The target is a sugar-phosphate isomerase of the RpiB/LacA/LacB family. The site covers a stretch of beta strand with its neighboring loops and helices, and a 78-residue minibinder lies against it.

Target: MVIILGADHGGYHLKEDLVKYFESQSIPFLDFSAPELDPKDDYPPIAFRVGEEVVKKNAKGILICGSGIGISIAANKVRGVRAAPLKSVTEVILARLHNDLNILCFNGLEFEKEAEEALLKGNYQNLLSLKPRKRTGHEVIPLVEAFLNTPFEGGRHQKRVSYIENYEKS

Starting binder: MKIKKNRYGVSISATYKGYRYFIFIMPDGTIIVRVNRRKPPQYIFKLANIDYDDKKFLEKLAKKLIKEIEKEEKKKKK

Structure prediction before any mutation:
């Protein structure tokens, strides 16, 4: 099994931390991100390419953008992809056990408490000035390990996954 | 040249002409080579008849793969 990685500029630094981790652990991977940080790249083509490789190789993928949300949405448009932006080990374990998640998505950026408060008040115009923090590999490695080590449970859960697969064929 | 074996297969780390090579040899014969500072050139090979337990075989294979990649990099300079 090989891991398929992809990130836009919002996830580039977190992706690089994961590259170092996979190399240090002798875990095979392919990286379909831009070759260098590209501040203007777009997450949907990256999500489509990673999704296609995951399905073709029957592999697991990891996708990262600023919020993790947009890249997950785009990935799910690829037939056979089951992607979600997840933030806890518990969510990752459940998604693997019950949903046969094959692409784990991360946010590369965390907003500070002041930014969260501004958003709750509807102050959207100053988001770029709120300088979100870049997440690090240490924050996500436990989630990645849960993703790689948790099997799909099958049984009644396989029937439910089949509904999704059948809908995609129609 | 450092060779490790794990549940994913065999990995080989080497340095050649200032570049670090990471070679992953999977049980199905798929080989992925990544090279630092040429980000991200990643190369994929598929070979049969790999002796996963023969260190000498694996070292020869790694040298052959590095030589092939050096040929490809020289083409880019011309």
């Amino acid at each position: 099994m090989v891991i398929i990685l992809g990130a836009d500029h919002g996830g580039y630094h977190l992706k690089e931390d994961l590259v170092k981790y996979f190399e240090s652990q002798s875990i095979p991977f392919l990286d379909f991100s831009a070759p260098e940080l590209d501040p203007k790249d777009d997450y949907p083509p990256i999500a489509f390419r990673v999704g296609e490789e995951v399905v073709k190789k029957n592999a697991k993928g990891i996708l990262i953008c600023g919020s993790g949300i947009g890249i997950s949405i785009a990935a799910n448009k690829v037939r056979g992809v089951r992607a979600a932006p997840l933030k806890s080990v518990t969510e990752v374990i459940l998604a693997r056990l019950h949903n046969d998640l094959n692409i784990l998505c991360f946010n590369g950026l965390e907003f500070e408490k002041e930014a969260e408060e501004a958003l709750l008040k509807g102050n959207y115009q100053n988001l770029l000035s709120l300088k979100p923090r870049k997440r690090t590999g240490h924050e996500v490695i436990p989630l990645v390990e849960a993703f790689l080590n948790t099997p799909f449970e099958g049984g009644r859960h396989q029937k439910r996954v089949s509904y999704i697969e059948n809908y995609e064929k129609s | 040249m450092k060779i490790k074996k794990n549940r994913y297969g065999v990995s080989i780390s080497a340095t050649y002409k200032g570049y670090r090579y990471f070679i992953f040899i999977m049980p199905d014969g798929t080989i992925i080579v990544r090279v630092n500072r040429r980000k991200p050139p990643q190369y994929i090979f598929k070979l049969a008849n790999i002796d996963y337990d023969d260190k000498k075989f694996l070292e020869k294979l790694a040298k052959k793969l590095i030589k092939e990649i050096e040929k490809e990099e020289k083409k880019k300079k011309k």

The structures and binding effects described here may be plausible, but all are computed and none is measured.

At the start, binder Tyr8, Phe24 and Met26 gather around target Pro28, while binder Ile32, Gln42 and Ile44 cover target Leu30. Polar contacts include a hydrogen bond from binder Arg7 to target Asn149 and a salt bridge from binder Arg34 to target Glu23. Each candidate makes two edits to the running best binder.

The first candidate, Tyr8 to Trp with Gln42 to Leu, is predicted to strongly disfavor complex formation. Tyr8, in a loop, rests on target Ile27 and Pro28, while Gln42, in a strand, touches target Leu30 and hydrogen bonds to the Asp31 backbone. Leucine cannot make that bond and tryptophan may be too bulky, but the variant has no reliable pose to check either idea against.

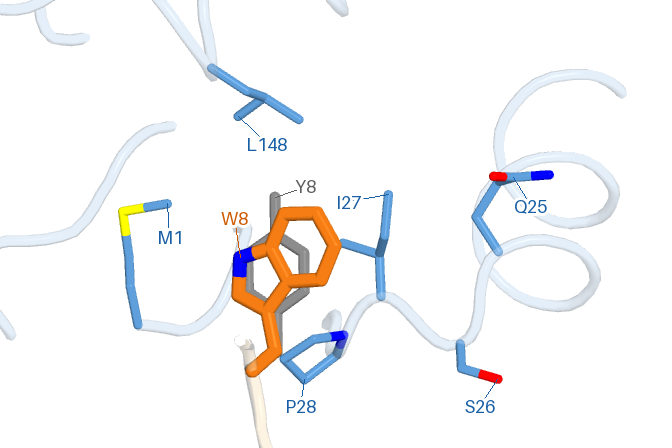
Binder Tyr8 to Trp near target Ile27 and Pro28, with the old side chain gray, the new one orange and target residues blue. Dashes in these pictures mark polar contacts in a single prediction; the text counts only contacts that most of the models share.

Carrying Phe24 to Tyr and Arg38 to Lys, the modelled complex appears more stable than the running best. The ring at strand position 24 still covers target Ser26, Ile27 and Pro28, and loop residue 38, previously without a steady partner, now grazes target Glu36. Binder Arg7 gains a hydrogen bond to the target's Leu148 backbone, although binder Ser11 loses its packing and Arg34 its salt bridge. Neither edit can take sole credit, and both are carried forward.

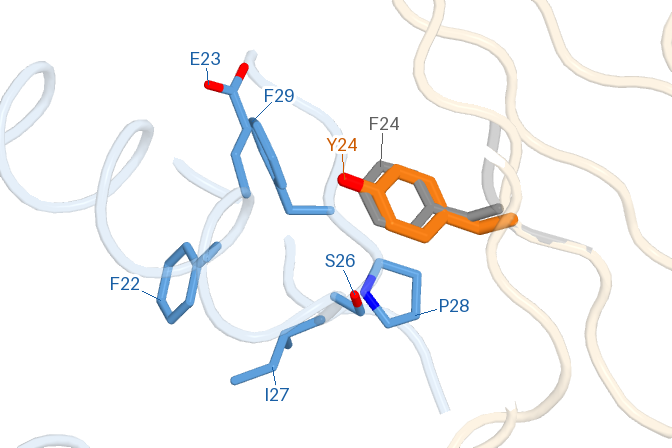
Binder Phe24 to Tyr beside target Ser26, Ile27 and Pro28.

The Phe22 to Trp, Lys39 to Phe variant is predicted to be a much weaker binder than the running best. Either ring at strand position 22 lies against target Glu23. In the loop, however, Phe39 keeps only the contact with target Pro35, giving up lysine's salt bridge to Glu36. That lost charge pair is a likely cost, and Arg7's new bond disappears too.

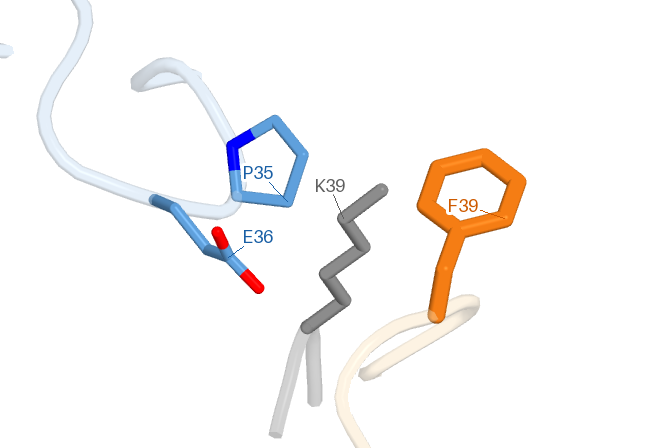
Binder Lys39 to Phe beside target Pro35 and Glu36.

With Lys39 to Arg and Gln42 to Val in place, the binder is expected to bind far worse. No dependable pose emerges. Arginine keeps the charge that suits target Glu36, so suspicion falls more on valine, which cannot replace glutamine's hydrogen bond to target Asp31.

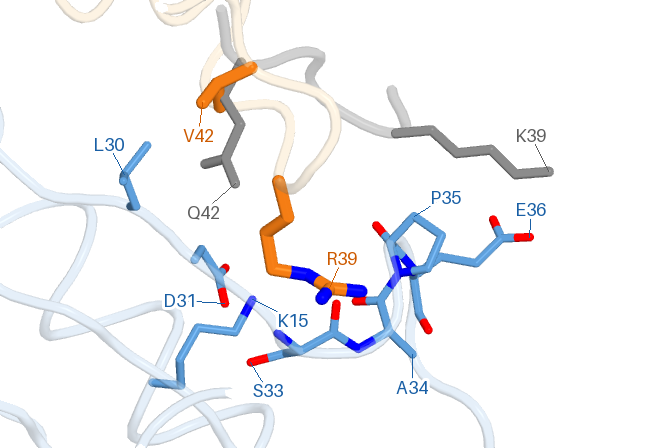
Binder Lys39 to Arg and Gln42 to Val, laid onto the earlier design's pose, near target Leu30, Asp31, Pro35 and Glu36.

For Tyr8 to Asn with Phe22 to Lys, the prediction is a large impairment. The variant cannot be placed with confidence. Both edits remove rings, one from target Ile27 and Pro28 and the other from target Glu23, and the polar replacements probably offer too little packing surface.

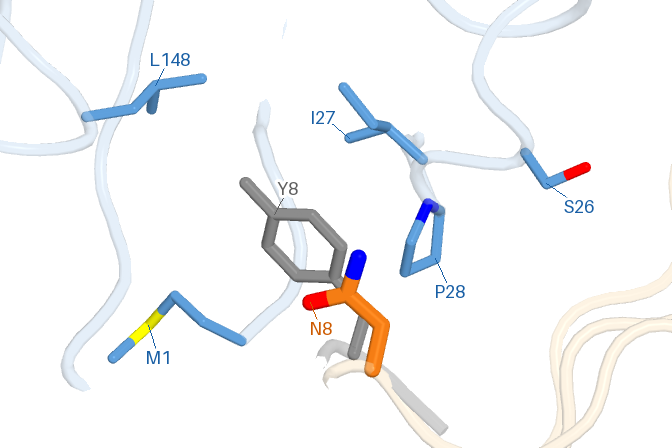
Binder Tyr8 to Asn near target Met1, Ile27 and Pro28.

Tyr8 to Val with Arg34 to Leu likely disfavors complex formation, by a wide computed margin. Arg34, in a strand, lies against target Phe29 in the running best. Both replacements are hydrophobic but shorter, so they may fail to reach their partners, though the new pose is too uncertain to tell.

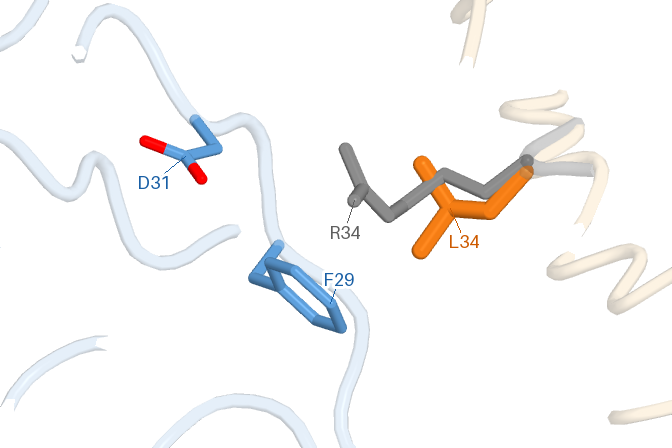
Binder Arg34 to Leu, laid onto the earlier design's pose, near target Phe29 and Asp31.

Carrying Ser11 to Thr and Tyr24 to Ala, the predicted complex appears far less stable than the running best. Thr11 keeps the strand's hydrogen bond to target Ser26 and adds packing there, but Ala24 reaches only target Pro28, letting go of Ser26 and Ile27. Binder Arg7 also loses its bond to target Leu148. The missing ring plausibly outweighs the gains, which include new contacts from binder Lys4 and Phe22.

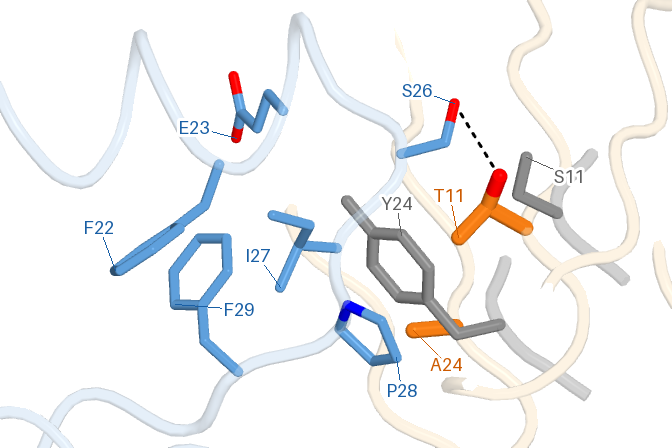
Binder Tyr24 to Ala and Ser11 to Thr near target Ser26, Ile27 and Pro28.

The Lys4 to Val, Tyr19 to Leu variant is computed to be a far weaker binder. Both positions are in strands: residue 4 only brushes target Ser26 before and after, and residue 19 has no lasting partner. The bond from Arg7 to target Leu148 goes, while binder Ser11 and Met26 gain packing. These contacts don't explain so large a drop.

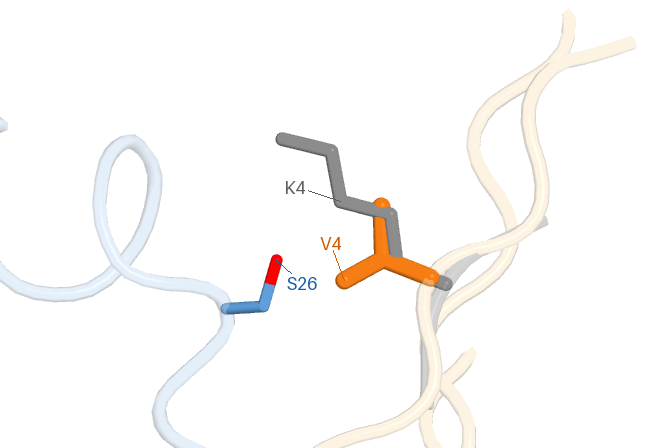
Binder Lys4 to Val beside target Ser26.

With Ile32 to Met and Arg34 to His in place, predicted binding is much worse. The original residues share a strand, with Ile32 against target Val2 and Leu30 and Arg34 against target Phe29. Methionine is floppier than the beta-branched isoleucine and histidine lacks arginine's reach, but without a trustworthy pose these remain possible causes only.

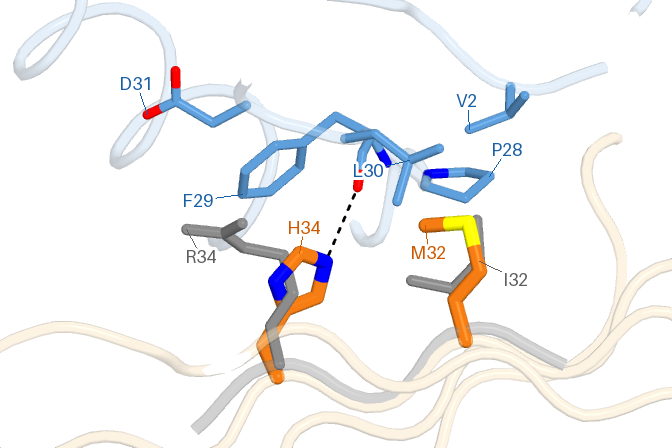
Binder Ile32 to Met and Arg34 to His near target Val2, Phe29 and Leu30.

For Asn36 to Lys with Ile69 to Val, the prediction is an improvement. Loop residue Asn36 has no steady contact, whereas the longer, positive lysine forms a salt bridge with target Glu23, the acid that Arg34 paired with at the start. Position 69, in the binder's helix, stays out of the interface. The bridge is the natural explanation, though the edits are not tested separately. Both are carried forward.

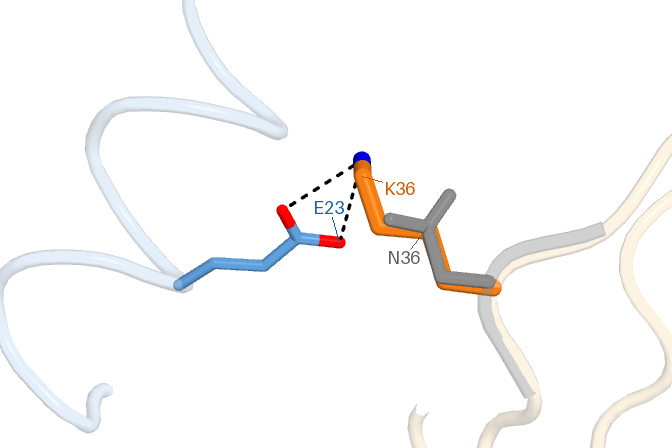
Binder Asn36 to Lys beside target Glu23.

Met26 to Gln with Ile32 to Val is expected to disfavor complex formation heavily. Strand residue 26 leaves target Pro28 for Met1, touching it and hydrogen bonding to its backbone. Val32, one carbon smaller, keeps target Val2 but loses Leu30, and binder Lys39 stops packing against target Glu36. One new hydrogen bond seems a poor trade for that nonpolar contact.

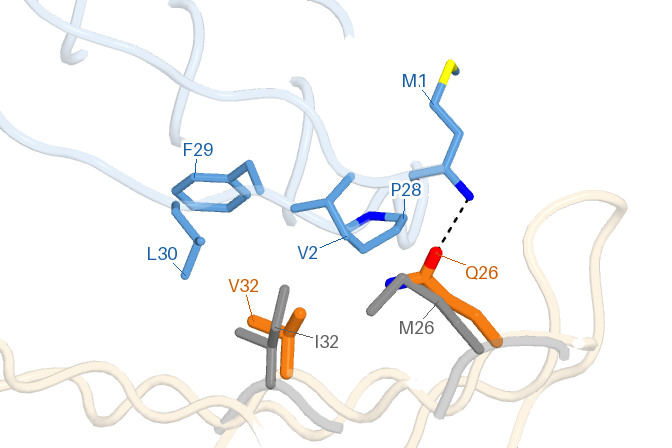
Binder Ile32 to Val and Met26 to Gln near target Met1, Val2, Pro28 and Leu30.

Carrying Lys4 to Val and Phe57 to Tyr, the modelled complex appears about as stable as the running best. Val4 now settles against target Ser26, and helix position 57 has no steady contact either way. Valine at 4 is thus tolerable here, hinting that the earlier drop involved Tyr19 to Leu or the different background. Neither edit is kept.

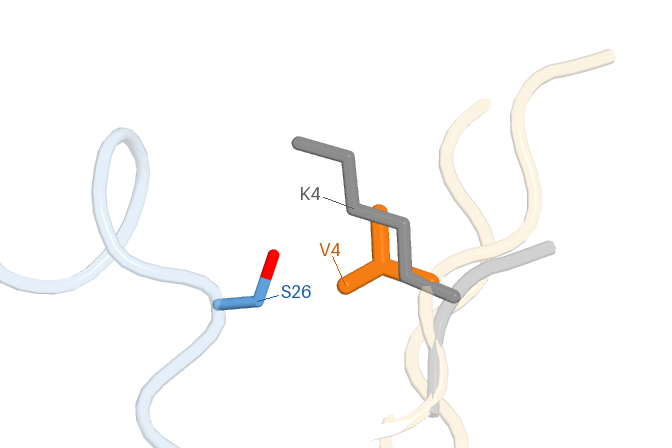
Binder Lys4 to Val next to target Ser26.

The Ser11 to Lys, Lys38 to Arg variant is predicted to be a much weaker binder. Where serine only skims target Ser26, Lys11 presses against it and hydrogen bonds to the target's Glu23 backbone. Residue 38, by now salt-bridged to target Glu36, keeps that bridge as arginine. Binder Phe22 loses its contact with target Glu23, so the long lysine may be crowding it out.

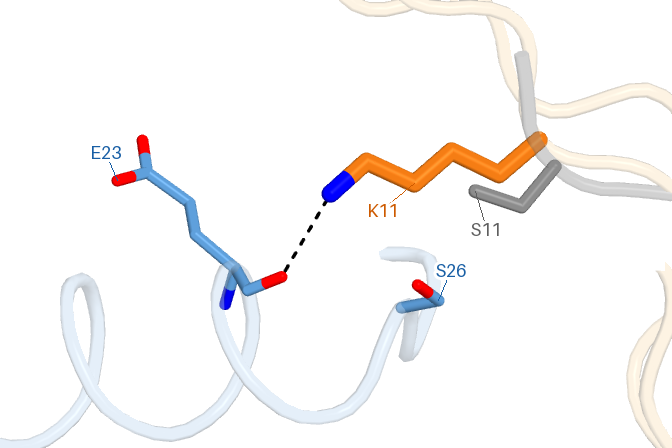
Binder Ser11 to Lys near target Glu23 and Ser26.

With Met26 to Glu and Lys39 to Glu in place, the binder is expected to bind far worse. Glu26 trades target Pro28 for Met1, much as glutamine did. Glu39 still touches target Pro35 but puts a negative charge beside Glu36, presumably turning attraction into repulsion.

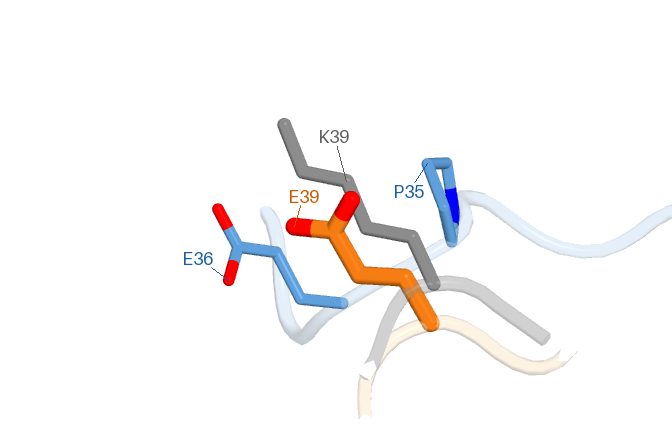
Binder Lys39 to Glu beside target Pro35 and Glu36.

For Arg34 to Gln with Lys46 to Pro, the computed result is a severe impairment. No convincing pose is found. Glutamine may lose arginine's contact with target Phe29. Lys46 has no steady target contact, but it sits in a strand, where proline's missing backbone NH could disrupt the binder's own sheet.

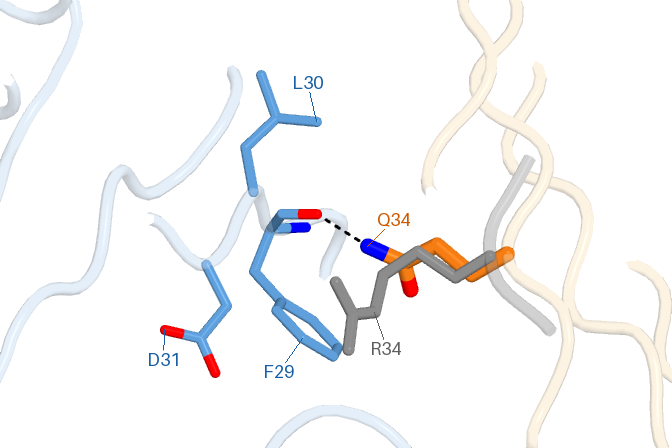
Binder Arg34 to Gln near target Phe29, Leu30 and Asp31.

Tyr8 to Phe with Tyr24 to His is predicted to disfavor complex formation. Residue 8 still covers target Met1, Ile27 and Pro28, and residue 24 still covers target Ser26, Ile27 and Pro28, so the contacts don't explain the decline. Histidine's smaller, more polar ring or the missing hydroxyls could matter.

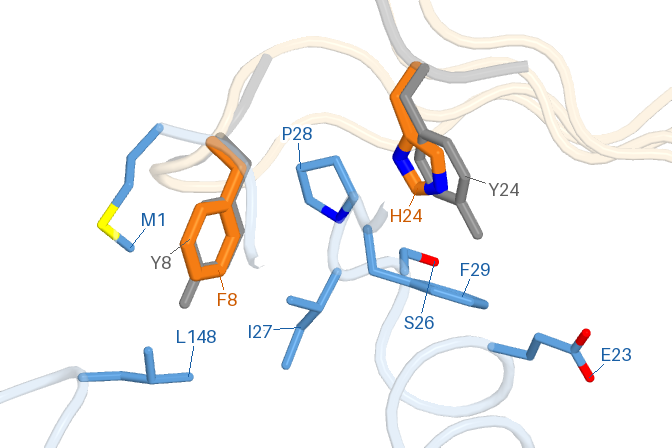
Binder Tyr8 to Phe and Tyr24 to His near target Met1, Ser26, Ile27 and Pro28.

The best design overall is the tenth candidate, which carries Phe24 to Tyr, Asn36 to Lys, Arg38 to Lys and Ile69 to Val. It is predicted to bind far better than the start, with a confidently modelled interface.

Final binder: MKIKKNRYGVSISATYKGYRYFIYIMPDGTIIVRVKRKKPPQYIFKLANIDYDDKKFLEKLAKKLIKEVEKEEKKKKK

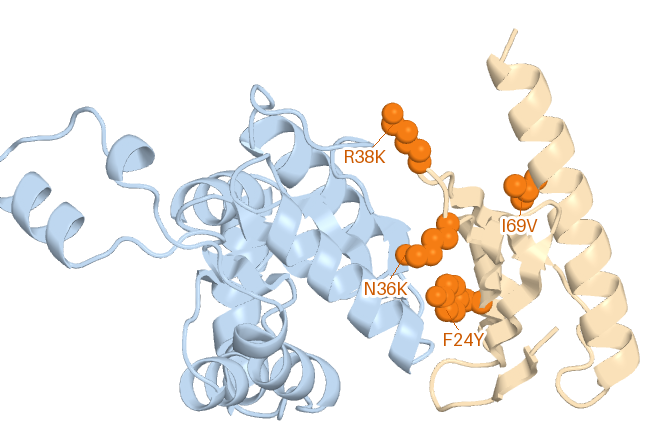
The whole final complex, with the target pale blue, the binder pale orange and side chains that differ from the start as orange spheres.

Against this target, the predictions favor a well-packed center with positive charges alongside, though paired edits make each position's role an inference. Around target Ile27 and Pro28, they favor tyrosines at binder positions 8 and 24 and a nonpolar Met26. Binder Ile32 spans target Val2 and Leu30, supported by Ile44, while binder Gln42 both packs and hydrogen bonds along the target strand. Binder Phe22 and Arg34 supply a ring against target Glu23 and a long side chain against target Phe29. For the target's acids, the favored partners are lysines: binder 36 for Glu23, and 38 and 39 for Glu36.

The same predictions argue against stripping or enlarging the interface rings, making position 26 polar, reshaping Ile32, shortening Arg34 or making Gln42 hydrophobic. They also discourage a long side chain at 11, proline at strand position 46, and losing or reversing the positive charge at 39.